# Side-chain choices in a nanobody against a response regulatory domain

The target is a response regulatory domain-containing protein from the Rhizobium/Agrobacterium group.

Target sequence: MDIDVQKDRTIVAIAADDAMLRSLAFALGVEGFHVLGCASWRAARPLIAGSVCVIVDVDICRKDADARRSLEDSANRIIVLTDGMPSPEAARNHRLVAKPLEGSDILAEVDRFRRALGTNT

Starting nanobody, numbered sequentially along the chain: EVQLVESGGGVVQPGGSLRLSCVASRIDYDLFNGAWYRQTPGNQRDWLATIDFNFDPIYADSVKGRFTVSRDNAKNTVYLQMNSLRPEDTALYYCRDYRNDYWGQGTLVTVSS

All structures and outcomes here are model predictions, and none has been checked by experiment.

## CDR3 near the target's Asp18 and Ala39

The first variant carries R99L in the binder's CDR3, and computed binding goes down sharply from the starting design, which remains the incumbent, or best design so far. Arg99 forms a salt bridge with the target's Asp18, rests against Leu21, and makes a backbone-to-backbone hydrogen bond with Ala39. Leucine keeps some hydrocarbon surface but has neither arginine's reach nor its charge, so the lost salt bridge is a likely cause. The model cannot place this variant on the target with confidence, which leaves its own contacts unknown.

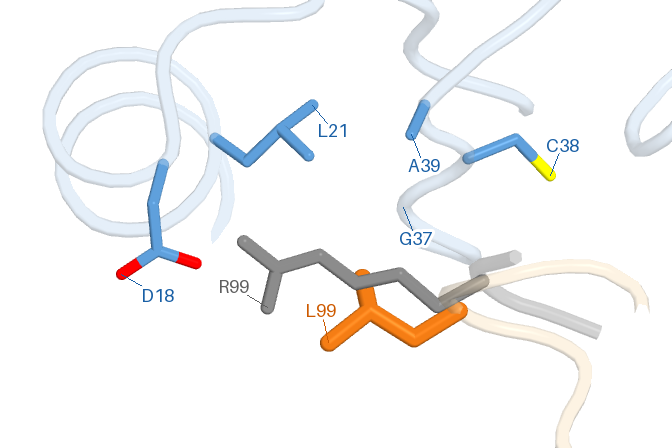
R99L laid onto the incumbent's pose, with the old side chain in gray, the new one in orange, and target residues including Asp18, Leu21 and Ala39 in blue. Dashes in these pictures mark polar contacts in a single prediction; a bond that most other predictions lack is treated as absent in the text.

Combining N54G in CDR2 with R99Y gives a variant that scores far below the incumbent. The binder's Asn54 only grazes the target's Ala25, and glycine removes that side chain while loosening the backbone. Tyrosine at 99 can donate a hydrogen bond but offers no positive charge to the target's Asp18. No reliable pose emerges, and the two mutations cannot be judged separately.

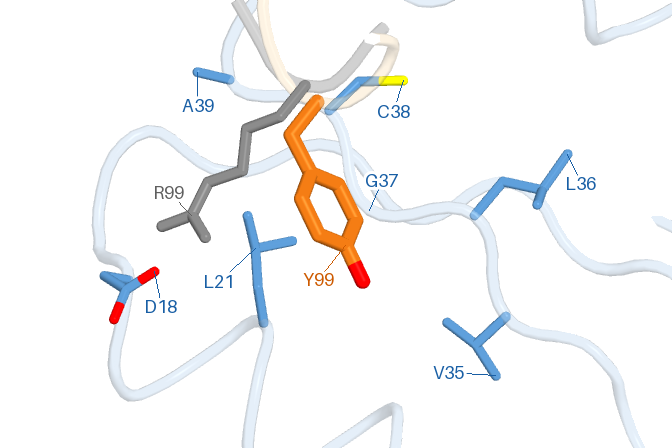
R99Y laid onto the incumbent's pose, with the target's Asp18, Leu21 and Val35 through Ala39.

With N100S, computed binding drops steeply. The binder's Asn100 makes only glancing contact with the target's Ala39, and the shorter serine leaves the model unsure where the nanobody sits. So faint a contact does not explain so large a loss.

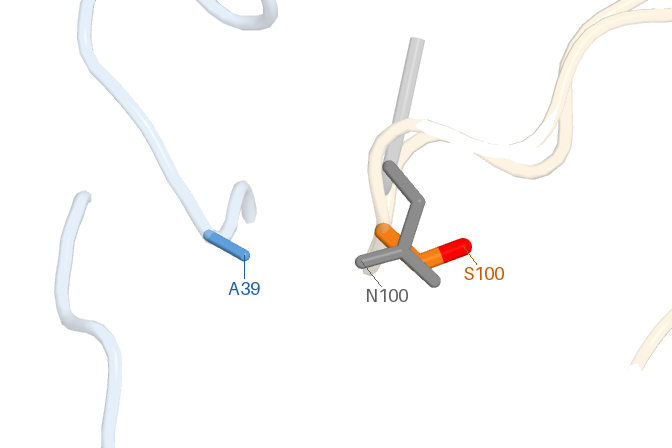
N100S beside the target's Ala39.

N100W, at the same position, scores below the incumbent. Tryptophan offers much more surface than asparagine for covering the target's Ala39, but its double ring also needs more room. The pose is uncertain, so poor fit is only a guess.

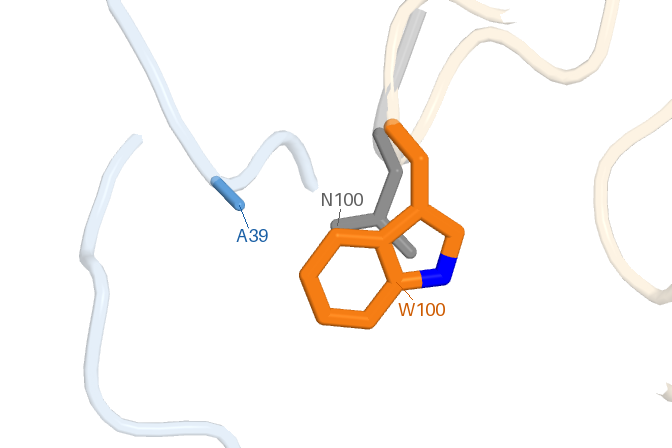
N100W beside the target's Ala39.

## CDR2 and CDR3 along the target's strand

The CDR2 mutation D52P sends computed binding far down. The binder's Asp52 just brushes Val35, in a β-strand of the target, and the proline variant has no dependable placement. Proline restricts the backbone and lacks an amide hydrogen, so it may distort the loop that faces this strand. The loss of aspartate's polar group could also matter.

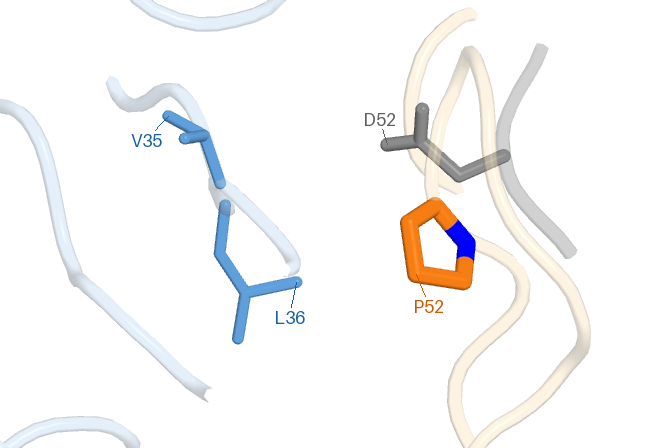
D52P near the target's Val35 and Leu36.

The next variant pairs Y98G with D101E and scores well below the incumbent. The binder's Tyr98 lies against the target's Leu36 and Leu47, while Asp101 leans on the target's Arg42 and Ala43. Glutamate keeps the negative charge on a longer arm, whereas glycine removes the whole ring from a hydrophobic patch. The missing ring is the more obvious suspect, but the pose is unresolved and both mutations are present.

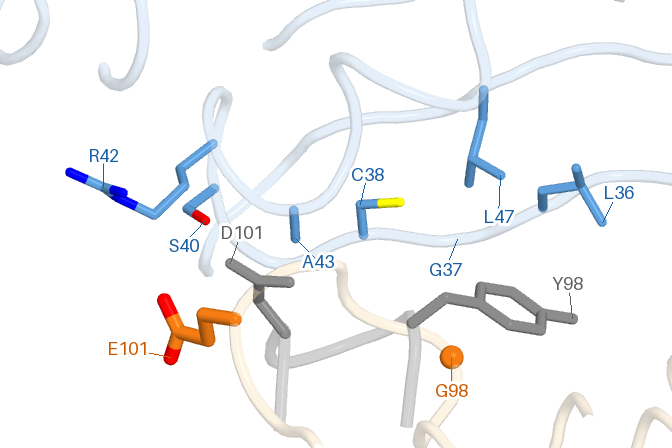
Y98G and D101E laid onto the incumbent's pose, with target residues including Leu36, Arg42, Ala43 and Leu47.

F55Y together with R99T also takes computed binding down by a wide margin. The binder's Phe55 sits against the target's His34 and Leu36, and tyrosine adds a hydroxyl to that ring. Threonine at 99 is short and neutral, unable to replace the salt bridge to the target's Asp18. With no trustworthy pose and an arginine loss that could account for the result alone, this variant says little about position 55.

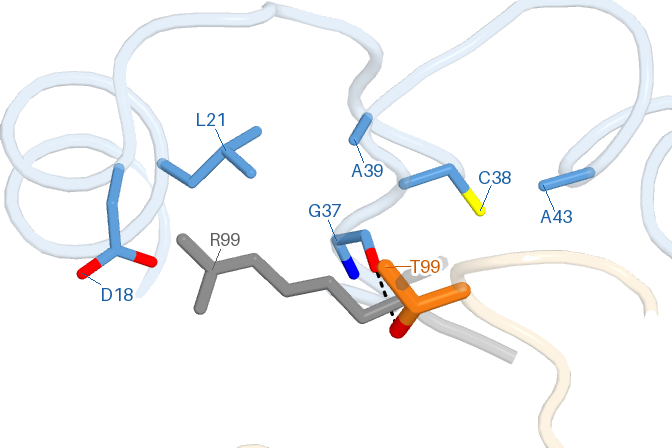
R99T with target residues including Asp18, Leu21 and Ala39.

## CDR3 around the target's Ala39 and Ala43

A variant with N54D and R96H scores below the incumbent. The binder's Arg96 donates a hydrogen bond to the backbone of the target's Ala43, which the shorter, mostly neutral histidine may not reach. Aspartate at 54 introduces a charge where asparagine lightly touched the target's Ala25. Either could contribute, and the modelled complex is too uncertain to tell.

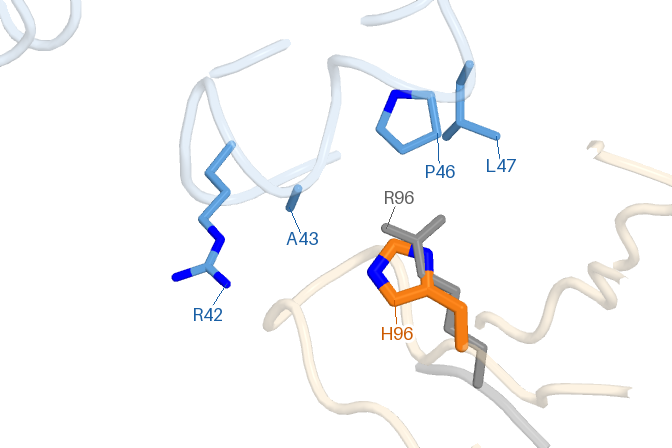
R96H near the target's Arg42, Ala43, Pro46 and Leu47.

For N100V, computed binding goes down a long way. Valine might seem a natural partner for the methyl group of the target's Ala39, yet it trades asparagine's faint contact for a complex the model cannot settle. Hydrophobicity alone appears insufficient here, perhaps because valine is short and branches next to the backbone.

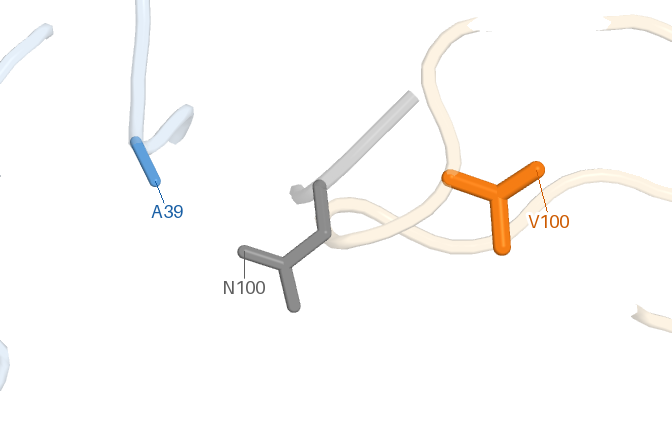
N100V laid onto the incumbent's pose, beside the target's Ala39.

R99F lands far below the incumbent. Phenylalanine could in principle cover the target's Leu21, as arginine does, but it cannot pair with Asp18, and no convincing pose is found. Leucine, tyrosine, threonine and phenylalanine have now all accompanied large losses at binder position 99. They differ in size and polarity but all lack a positive charge, which suggests that the salt bridge helps hold the nanobody in place.

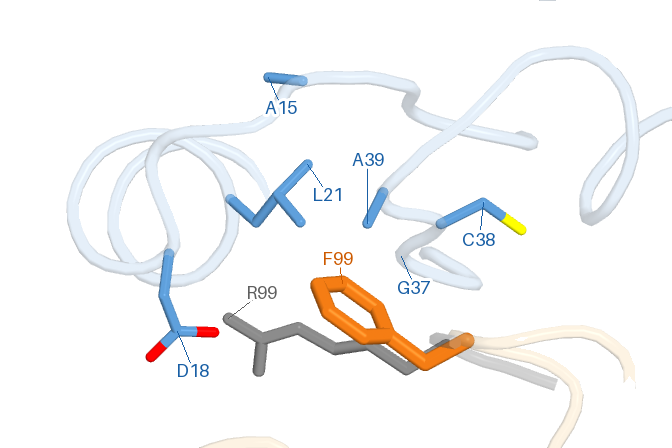
R99F with target residues including Asp18, Leu21 and Ala39.

Reversing a charge with R96E brings computed binding down. Unlike arginine, a glutamate carboxylate cannot donate a hydrogen bond to the backbone of the target's Ala43. That may be the cost, though the variant's placement is doubtful and the charge could also affect the nanobody's own loop.

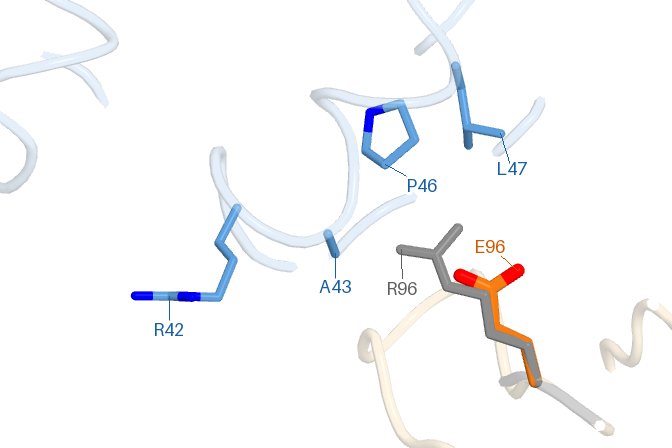
R96E laid onto the incumbent's pose, near the target's Arg42, Ala43, Pro46 and Leu47.

With N100Y, computed binding goes up, and this variant becomes the incumbent. Where Asn100 merely skimmed the target's Ala39, Tyr100 settles against it. A flat ring can cover a small residue while its hydroxyl remains free to meet water. Since serine, valine and tryptophan all score below asparagine, the gain probably reflects tyrosine's particular shape more than bulk or hydrophobicity in general.

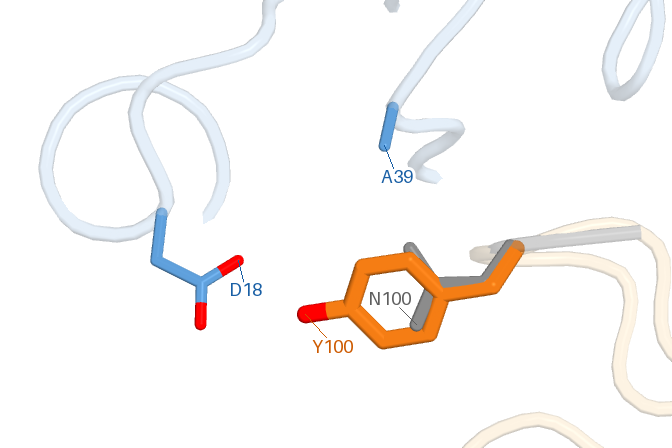
N100Y with the target's Asp18 and Ala39.

## The surface around the target's His34, Leu36 and Leu47

Adding I58H and Y98L to the Tyr100 incumbent makes computed binding fall sharply. The binder's Ile58, in CDR2, only skims the target's Gln6 and His34 in this design, and histidine makes that position more polar. Leucine at 98 stays hydrophobic but gives up the broad ring that meets the target's Leu36 and Leu47. The model finds no secure pose, and the loss cannot be assigned to either mutation.

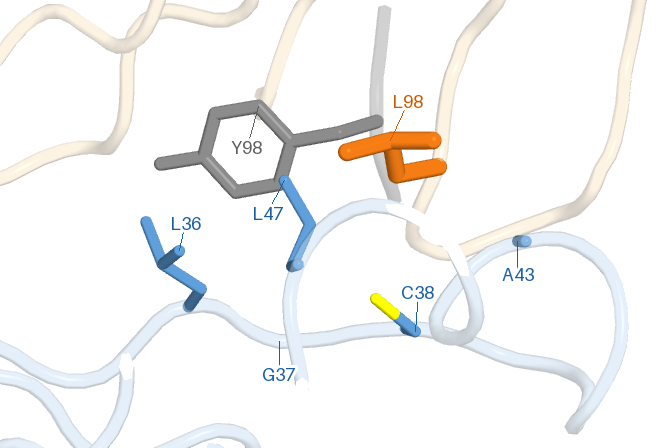
Y98L with target residues including Leu36, Ala43 and Leu47.

Y98A on its own scores far below the incumbent. Alanine's methyl group is too small to span the target's Leu36 and Leu47 as tyrosine does, and the pose again becomes unreliable. This variant isolates position 98, and it supports the inference that removing the ring also hurts the earlier glycine and leucine variants.

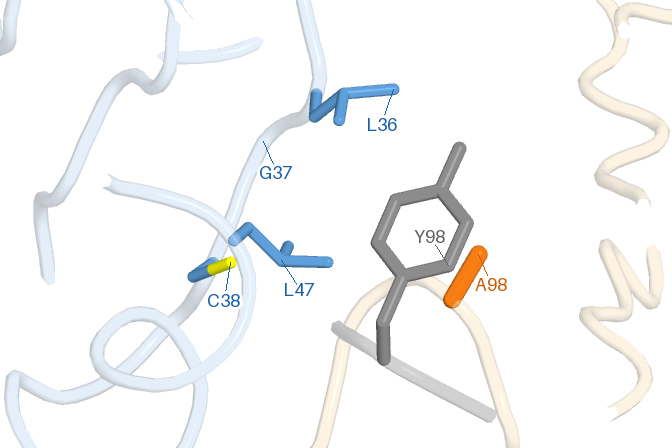
Y98A laid onto the incumbent's pose, with the target's Leu36, Gly37, Cys38 and Leu47.

When F55W is combined with Y98F, computed binding goes up strongly, and both mutations join Tyr100 in the new incumbent. Phe98 keeps the contacts with the target's Leu36 and Leu47, so the tyrosine hydroxyl seems unnecessary on this nonpolar patch. Trp55, despite its size, makes no consistent contact with the target, whereas Phe55 lay against His34 and Leu36.

The nanobody also shifts on the target. Its Asn33, in CDR1, gains a hydrogen bond to the backbone of the target's Gly37, and its Asp52 now rests against the target's His34 and hydrogen-bonds to it. In exchange, the binder's Arg96 and Arg99 lose hydrogen bonds to the backbones of the target's Ala43 and Gly37, respectively, and the binder's Asp101 loses a salt bridge it had with the target's Arg42 in the previous incumbent. The gain may come from this new seating along the strand, but neither mutation is tested alone, so the credit belongs to the pair.

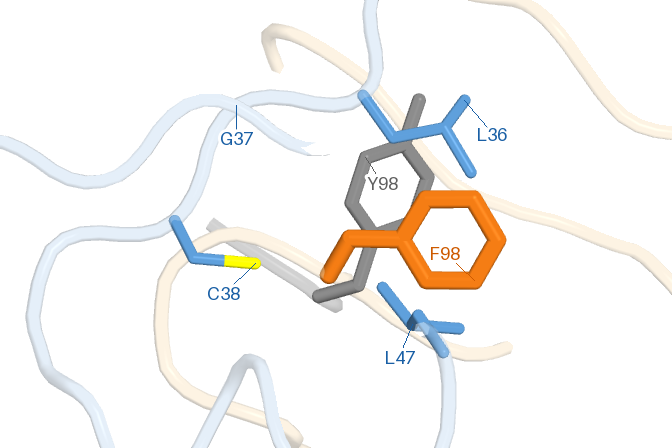
Y98F with the target's Leu36, Gly37, Cys38 and Leu47.

## CDR2 at the target's helix and CDR3 at Ala39

F53Y with Y100V scores far below the incumbent, and neither mutation is kept. The binder's Phe53 fits against Leu21, Arg22 and Ala25 of a target helix and against Gly37 of the strand, while its backbone hydrogen-bonds to that of the target's Val35. Tyr53 retains only the Arg22 and Ala25 contacts, perhaps because its hydroxyl is hard to accommodate between helix and strand. Val100 does not maintain tyrosine's contact with the target's Ala39, consistent with valine's earlier result. Both positions lose contacts, so both may contribute.

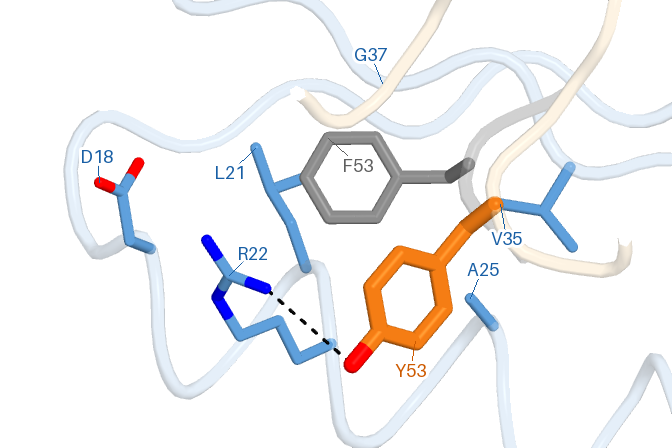
F53Y with target residues including Leu21, Arg22, Ala25, Val35 and Gly37.

## The complex as a whole

The best design carries F55W, Y98F and N100Y. It scores far above the starting nanobody, and its interface is predicted with confidence.

Its sequence is: EVQLVESGGGVVQPGGSLRLSCVASRIDYDLFNGAWYRQTPGNQRDWLATIDFNWDPIYADSVKGRFTVSRDNAKNTVYLQMNSLRPEDTALYYCRDFRYDYWGQGTLVTVSS

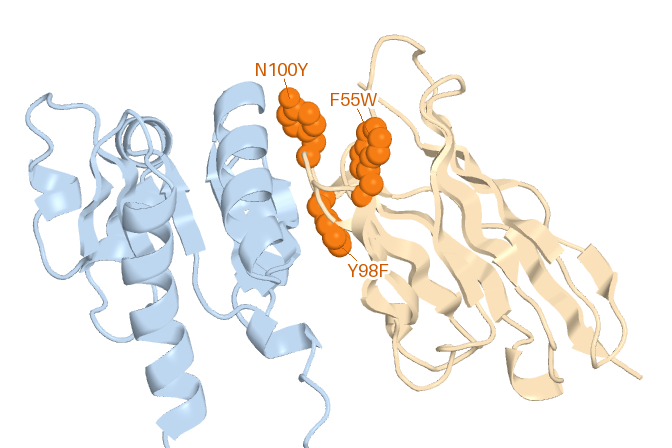
The whole final complex, with the target in pale blue, the binder in pale orange, and the side chains that differ from the start as orange spheres.

## What the target asks of a binder

In CDR3, the predictions favor an aromatic ring at 98 over the target's Leu36 and Leu47, arginine at 99 to pair with its Asp18, and tyrosine at 100 against its Ala39. They disfavor shrinking the ring at 98, neutral replacements at 99, and serine, valine or tryptophan at 100. Arg96 is preferred to glutamate in the starting design, although the best design does without its hydrogen bond to the target's Ala43.

Along the target's strand, the favored pose uses hydrogen bonds from the binder's Asn33 to the Gly37 backbone, from its Asp52 to His34, and from its Phe53 backbone to Val35. The Phe53 ring also reaches the target's helix, flanked by the binder's Phe32 on Arg22 and Asn54 on Ala25. The binder's Ile58 and Asp101 add contacts with the target's Gln6 and His34, and with its Ala43, respectively. Proline at 52 is disfavored, as is tyrosine at 53 on the weaker evidence of a paired mutation, while Trp55 is supported only in company with Phe98.

Overall, the predictions favor a binder that hydrogen-bonds along the target's strand, lays well-fitted aromatic rings on the nonpolar surfaces beside it, and keeps a positive charge within reach of the target's Asp18.